# Fitting a nanobody to a DUF1617 family protein

A surface that mixes hydrocarbon with charges of both signs poses a chemical problem: a binder must cover the nonpolar patches without stranding a charge away from water. This site on a DUF1617 family protein from Bacillaceae presented such a mixture across its helices and a loop.

Target sequence: MQVTIKNAQIGQAIDLLFHLALKGKESRHRTKLIKLLAERLKEVEEQRKVLAEEYANKDGEEKPIIKDDKYEIGDQDAFQLDIQELYDEEIVIEGGDNQGMLETIKKVLDNCDKDFSGKEAVIYDYLCDQFEKGGNK

Starting nanobody (VHH): EVQLVESGGGLVKPGGSLRLSCAASGFTFDIYDMAWFRQAPGKEREFVSKIATDGDTRYADSVKGRFTISRDNAKNSLYLQMNSLRAEDTAVYYCARVDFDGAEETYIWGQGTLVTVSS

Predicted structure:
Amino acid sequence: MQVTIKNAQIGQAIDLLFHLALKGKESRHRTKLIKLLAERLKEVEEQRKVLAEEYANKDGEEKPIIKDDKYEIGDQDAFQLDIQELYDEEIVIEGGDNQGMLETIKKVLDNCDKDFSGKEAVIYDYLCDQFEKGGNK
Amino acid sequence: EVQLVESGGGLVKPGGSLRLSCAASGFTFDIYDMAWFRQAPGKEREFVSKIATDGDTRYADSVKGRFTISRDNAKNSLYLQMNSLRAEDTAVYYCARVDFDGAEETYIWGQGTLVTVSS
């Protein structure tokens, strides 16, 4: 079983998983998945910072120029293209040691009786789709 | 239901101090960067301070050296210690969770707390 999630969706996925009322094994496996997603979210934010520093205008000491906690970006179009590429990339969660966790969370999502609306419903449907595709492997 | 509830605002004389608090609930607090913004009457909302998940901090030039941001991940709380307050610091102060919608940085806002610096 292999599940993929776009970097752009990781934060909302964490928020949805956090709100699930679960016990025992389901709660432990939900927490394990949140940890994996949180590690990826931190990596993505670090890569965003690296990109911002690469595209930032430099001062006379080759240091990025920062105004009001924002990098002063020179080539905005190129920066936005690289940022979009970063957020379109996916975390890949493979089976092996994670197989039981992925199976548990698939069942949790399939059997979920919580009502979702707005952005929560969109992320719920997305996660269901990603776990369904992963279940076929 | 992400919720951010600010408190600690009030009336203070120039040169005084206030400590703002923000109680967070409904999300995994320790994995998000957190920030303070403020909005003076008739002005746009502006950045005040940000604290990263690793504790790294940033400040607007106008508050650097006077304000100190901190967080307590065990209590799901964000703080702003404001010293040497000036009339120009009068504003509604907002707690914010730093988020992303695709490639765009976005914020989830609290309700705000009013700080008035007046003689």
């Amino acid at each position: 079983m292999q599940v993929t999630i776009k970097n752009a969706q990781i934060g909302q996925a964490i928020d949805l998983l956090f709100h699930l009322a679960l016990k025992g094994k389901e709660s432990r496996h939900r927490t394990k998945l949140i940890k994996l997603l949180a590690e990826r979210l931190k990596e993505v934010e670090e890569q965003r910072k690296v990109l911002a520093e690469e595209y930032a205008n430099k001062d006379g000491e080759e240091k990025p120029i920062i105004k009001d906690d924002k990098y002063e970006i020179g080539d905005q179009d190129a920066f936005q293209l690289d940022i979009q590429e970063l957020y379109d990339e996916e975390i890949v969660i493979e089976g092996g040691d994670n197989q039981g966790m992925l199976e548990t969370i698939k069942k949790v999502l399939d059997n979920c009786d919580k009502d979702f609306s707005g952005k929560e419903a969109v992320i719920y449907d997305y996660l269901c789709d990603q776990f369904e595709k992963g279940g076929n492997k | 239901e992400v919720q951010l509830v600010e408190s600690g605002g009030g009336l203070v004389k120039p040169g005084g101090s206030l400590r703002l608090s923000c109680a967070a609930s409904g999300f995994t607090f320790d994995i998000y960067d957190m920030a303070w913004f403020r909005q003076a009457p008739g002005k746009e909302r502006e950045f005040v301070s940000k604290i990263a998940t690793d504790g790294d901090t940033r400040y607007a030039d106008s508050v650097k050296g006077r304000f100190t941001i901190s967080r307590d991940n065990a209590k799901n709380s964000l703080y702003l210690q404001m010293n040497s307050l000036r009339a120009e610091d009068t504003a509604v102060y907002y707690c914010a969770r730093v988020d992303f919608d695709g490639a765009e940085e976005t914020y989830i806002w609290g309700q705000g707390t009013l700080v008035t610096v007046s003689s």

All structures and binding outcomes here were computed by a predictive model, not measured. Residues are numbered sequentially along each chain, without an antibody numbering scheme. Each variant edited the binder and was compared with the parent sequence, the best design at that point.

## The CDR1 and CDR2 contacts

I31E/K50Y was predicted to bind more loosely than the parent sequence. In CDR1, Ile31 had rested against target Ile14 and Ala38, while Lys50 in CDR2 had formed a salt bridge with target Asp69. The variant could not be placed reliably. Either charging a nonpolar contact or removing an ion pair could have been responsible.

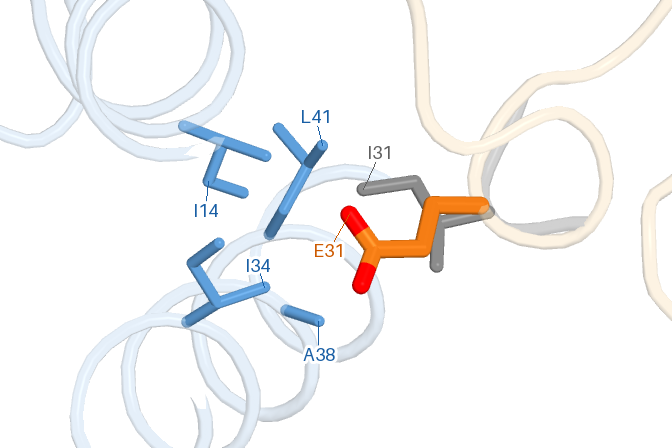
I31E is overlaid on the earlier pose near target Ile14, Ile34, Ala38 and Leu41, with the old side chain gray, the new orange and the target blue. Here and below, any dashes link polar atoms that lie close in one sampled model; only those that persist from model to model count as bonds in the text.

Predicted binding after R58N was about unchanged, and the parent sequence stayed. Arg58 in CDR2 had paired with target Asp69 and hydrogen-bonded to Tyr71, but also lay near the target's positive Lys49. Lost attraction and relieved repulsion may have cancelled, although the variant's pose was uncertain.

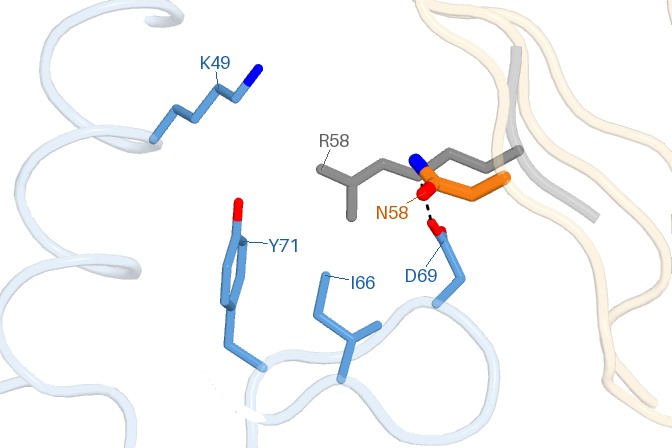
R58N is shown with target Lys49, Ile66, Asp69 and Tyr71.

I31E alone was a loss for modelled binding, so this edit needed no help from K50Y to do harm. No dependable pose emerged, but target Ile14 and Ala38 presumably offered a carboxylate nothing in exchange for the water it would shed.

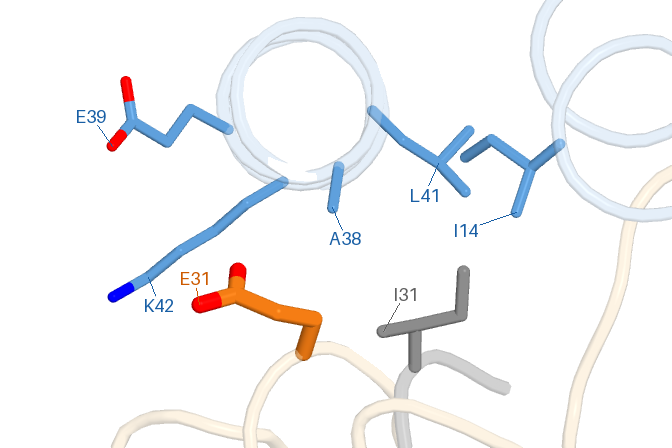
I31E is shown with target Ile14, Ala38, Glu39, Leu41 and Lys42.

## CDR3 position 100 and the CDR1 surface

F100Y was flagged as probably tighter in the prediction and became the parent sequence. Both rings lay against target Glu45 and Arg48, whose hydrocarbon stems can support an aromatic face. Elsewhere in CDR3, Gly102 gained a backbone hydrogen bond to target Arg48, while Glu105 approached the like charge of target Asp69. The hydroxyl may have suited these polar surroundings, though it showed no bond of its own.

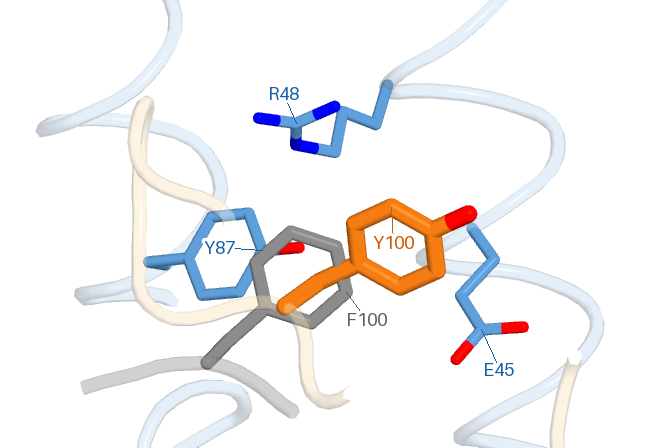
F100Y is shown with target Glu45, Arg48 and Tyr87.

Computed binding improved after T28I, and the edit was kept. Thr28 in CDR1 had only grazed target Ile14, Phe18 and Ile34, whereas isoleucine settled against Phe18, probably burying more nonpolar surface. Binder Arg58 also gained contact with target Ile66, while binder Lys50 lost packing against target Asp69.

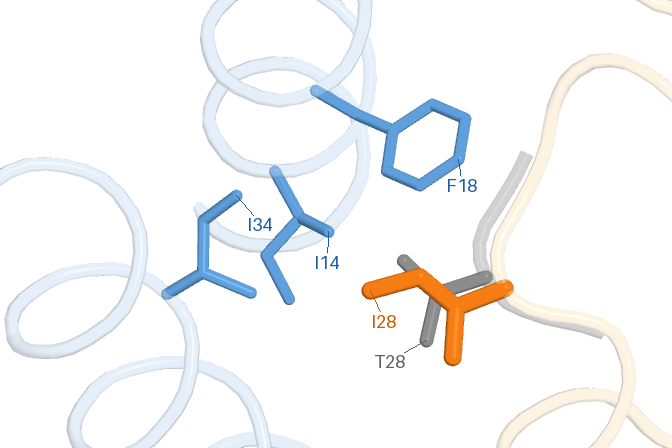
T28I is shown with target Ile14, Phe18 and Ile34.

G26A was binding-neutral in the model and was not retained. This CDR1 position hydrogen-bonded to target His19 through its backbone both before and after, so the added methyl apparently contributed little.

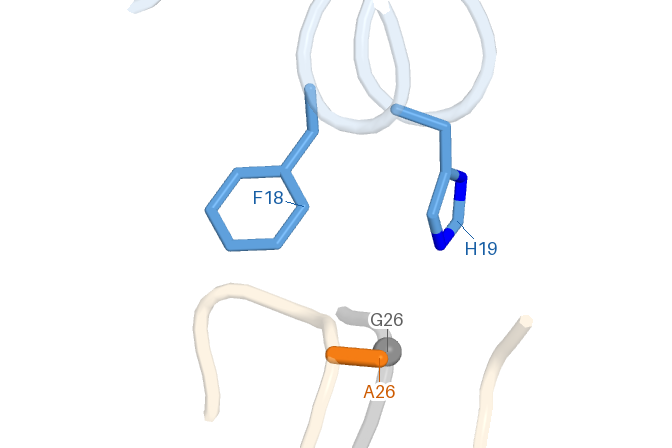
G26A is shown with target Phe18 and His19.

Y100K was predicted to bind far more loosely than the parent sequence. It removed the ring that had covered target Glu45 and Arg48, and left no trustworthy pose. Lysine might have paired with Glu45, but it lacked a flat face and risked repulsion from Arg48.

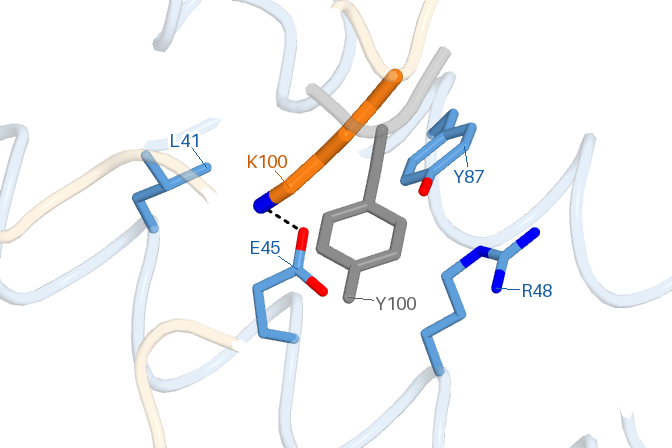
Y100K is shown with target Leu41, Glu45, Arg48 and Tyr87.

Expected binding after Y100R fell sharply, again without a clear pose. Even arginine's planar end did not substitute for tyrosine, suggesting that the surface over target Glu45 and Arg48 preferred a neutral ring.

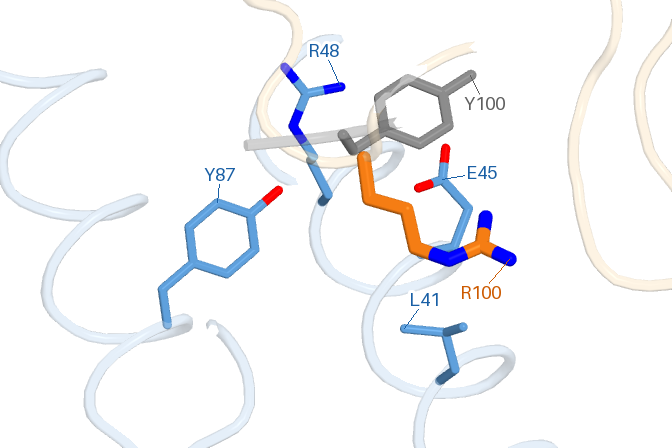
Y100R is shown with target Leu41, Glu45, Arg48 and Tyr87.

I28T/I31R was a large loss for predicted binding. It replaced both CDR1 isoleucines, one from against target Phe18 and the other from against target Ile14 and Ala38, and the binder's placement became uncertain. Lost nonpolar packing was a likely cause, but each edit's share was unknown.

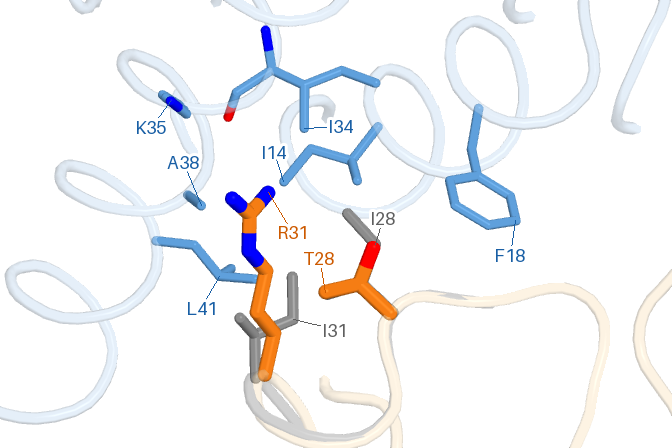
I28T/I31R is overlaid on the earlier pose near target Ile14, Phe18, Ile34 and Ala38.

## The loops around target Arg48 and Asp15

R58N/A103E came out as probably looser in the model. Binder Arg58 had touched target Ile66 and held Asp69 by a salt bridge and a hydrogen bond; asparagine scarcely reached Asp69. In CDR3, Glu103 kept alanine's backbone bond to target Arg48 but lost its contact with target Ile83. The earlier neutrality of R58N cast suspicion on A103E, although that test used a different parent sequence.

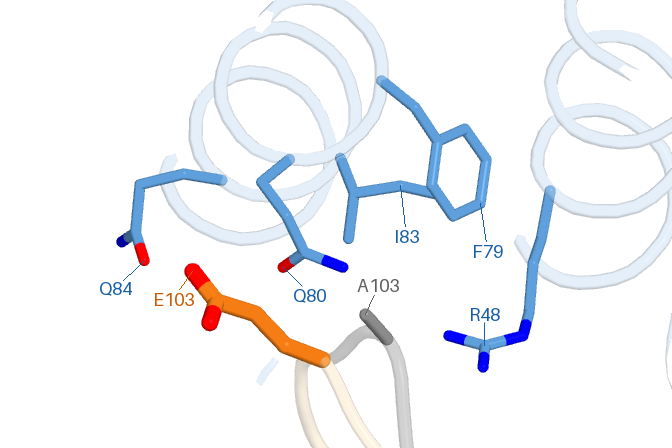
A103E is shown with target Arg48, Phe79, Gln80, Ile83 and Gln84.

Predicted binding improved after E104D/E105D, and both CDR3 edits were carried forward. Each shortened a side chain while preserving its charge. Position 104 still only brushed target Arg48, but Asp105 gained a salt bridge to it while remaining near the target's negative Asp69. The backbone of binder Tyr100 gained a hydrogen bond to target Tyr87. Binder Phe47 and Lys50 gained packing against target Asp68 and Asp69 respectively, and binder Arg58 left target Ile66. The new ion pair plausibly helped, but neither edit was tested alone.

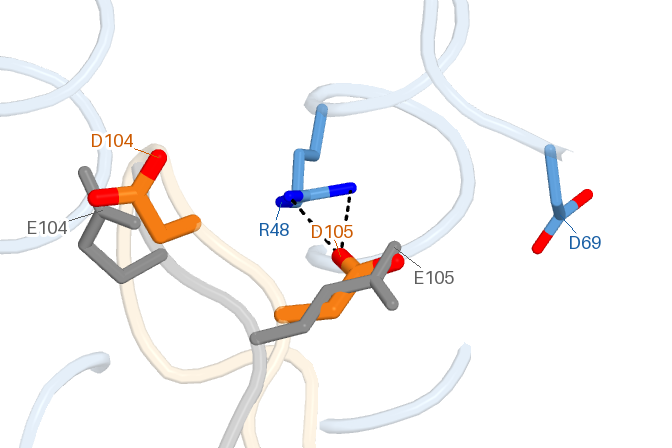
E104D/E105D is shown with target Arg48 and Asp69.

F27W was a loss for computed binding. Phe27 in CDR1 had made only glancing contact with target Asp15 and Phe18, and tryptophan added an equally faint touch on target His19. These contacts did not explain the result.

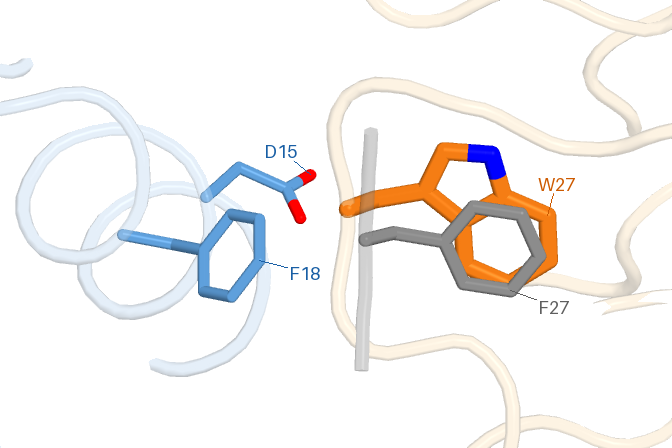
F27W is shown with target Asp15 and Phe18.

Y100F/A103I was flagged in the prediction as probably looser than the parent sequence. Binder position 100 kept its contacts with target Glu45, Arg48 and Tyr87, as did position 103 with target Arg48 and Ile83. However, the backbone bond of binder Gly102 switched from target Arg48 to Tyr87. The missing hydroxyl, the bulkier isoleucine or both may have shifted the loop.

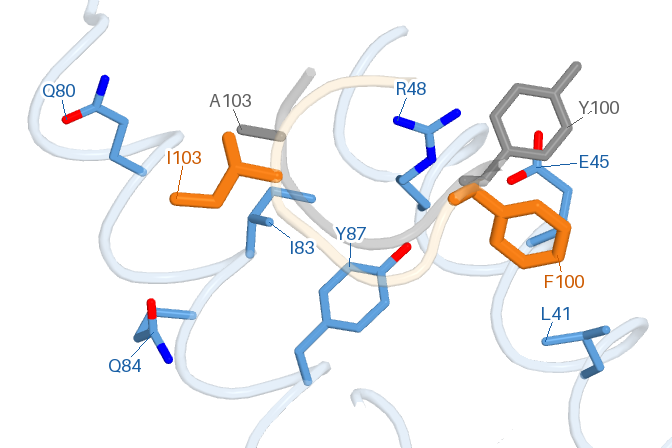
Y100F/A103I is shown with target residues including Glu45, Arg48, Ile83 and Tyr87.

## The helical face opposite CDR2 and CDR1

Modelled binding after T53R was essentially unchanged, so threonine stayed. Thr53 in CDR2 had hydrogen-bonded to target Lys42, whereas arginine lay against that residue, apparently an even trade.

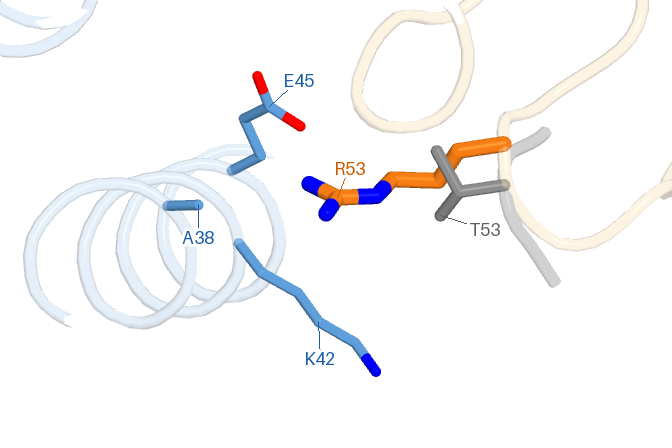
T53R is shown with target Ala38, Lys42 and Glu45.

G26P/I31M was a large loss for expected binding. Binder Pro26 kept the backbone bond to target His19, and binder Met31 still met target Ile14 and Ala38, so the contacts gave no explanation. Proline may have strained CDR1, or flexible methionine may have fitted less well than branched isoleucine.

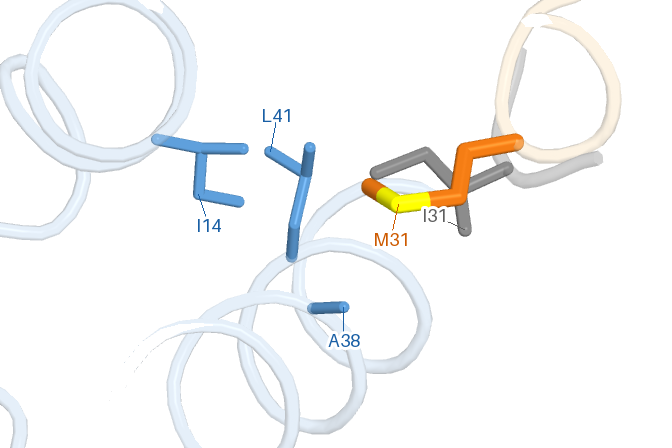
I31M is shown with target Ile14, Ala38 and Leu41.

F27L/I31K was predicted to be far looser than the parent sequence. Binder Phe27 had only skimmed target Asp15 and Phe18, while binder Ile31 had sat against target Ile14 and Ala38. The variant had no reliable pose. A charge at position 31 was again a plausible cause, although losing the ring could also have mattered.

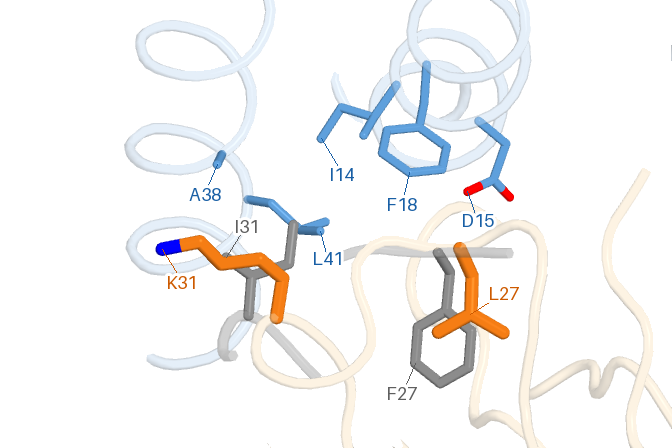
F27L/I31K is shown with target Ile14, Asp15, Phe18, Ala38 and Leu41.

## The whole interface

The best design carried T28I/F100Y/E104D/E105D. It ranked far above the start in predicted binding, and its interface was modelled with moderate confidence.

Final sequence: EVQLVESGGGLVKPGGSLRLSCAASGFIFDIYDMAWFRQAPGKEREFVSKIATDGDTRYADSVKGRFTISRDNAKNSLYLQMNSLRAEDTAVYYCARVDYDGADDTYIWGQGTLVTVSS

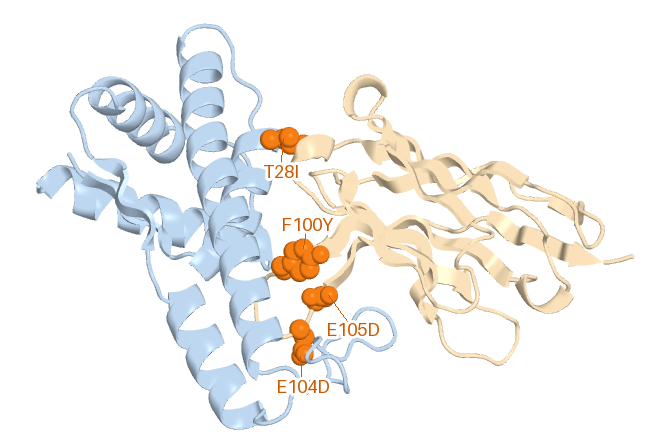
The final complex is shown with the target pale blue, the binder pale orange and the side chains that differ from the start as orange spheres.

The predictions favored branched nonpolar side chains in CDR1, with Ile28 against target Phe18 and Ile31 against target Ile14 and Ala38. In CDR3 they favored tyrosine at 100 over target Glu45 and Arg48, along with the shorter acids at 104 and 105 taken together. Target Arg48 was a hub, engaged by binder Asp105 and the backbones of the small Gly102 and Ala103. Around these contacts, binder Lys50 and Arg58 paired with target Asp69, binder Arg97 paired with target Asp15, and framework Phe47 covered target Asp68 and Asp69.

Single edits at binder positions 26, 53 and 58 made little predicted difference. The predictions disfavored charge at 31, positive charge at 100 and tryptophan at 27. On the weaker evidence of paired edits, they also argued against larger residues at 103 and against combining proline at 26 with methionine at 31.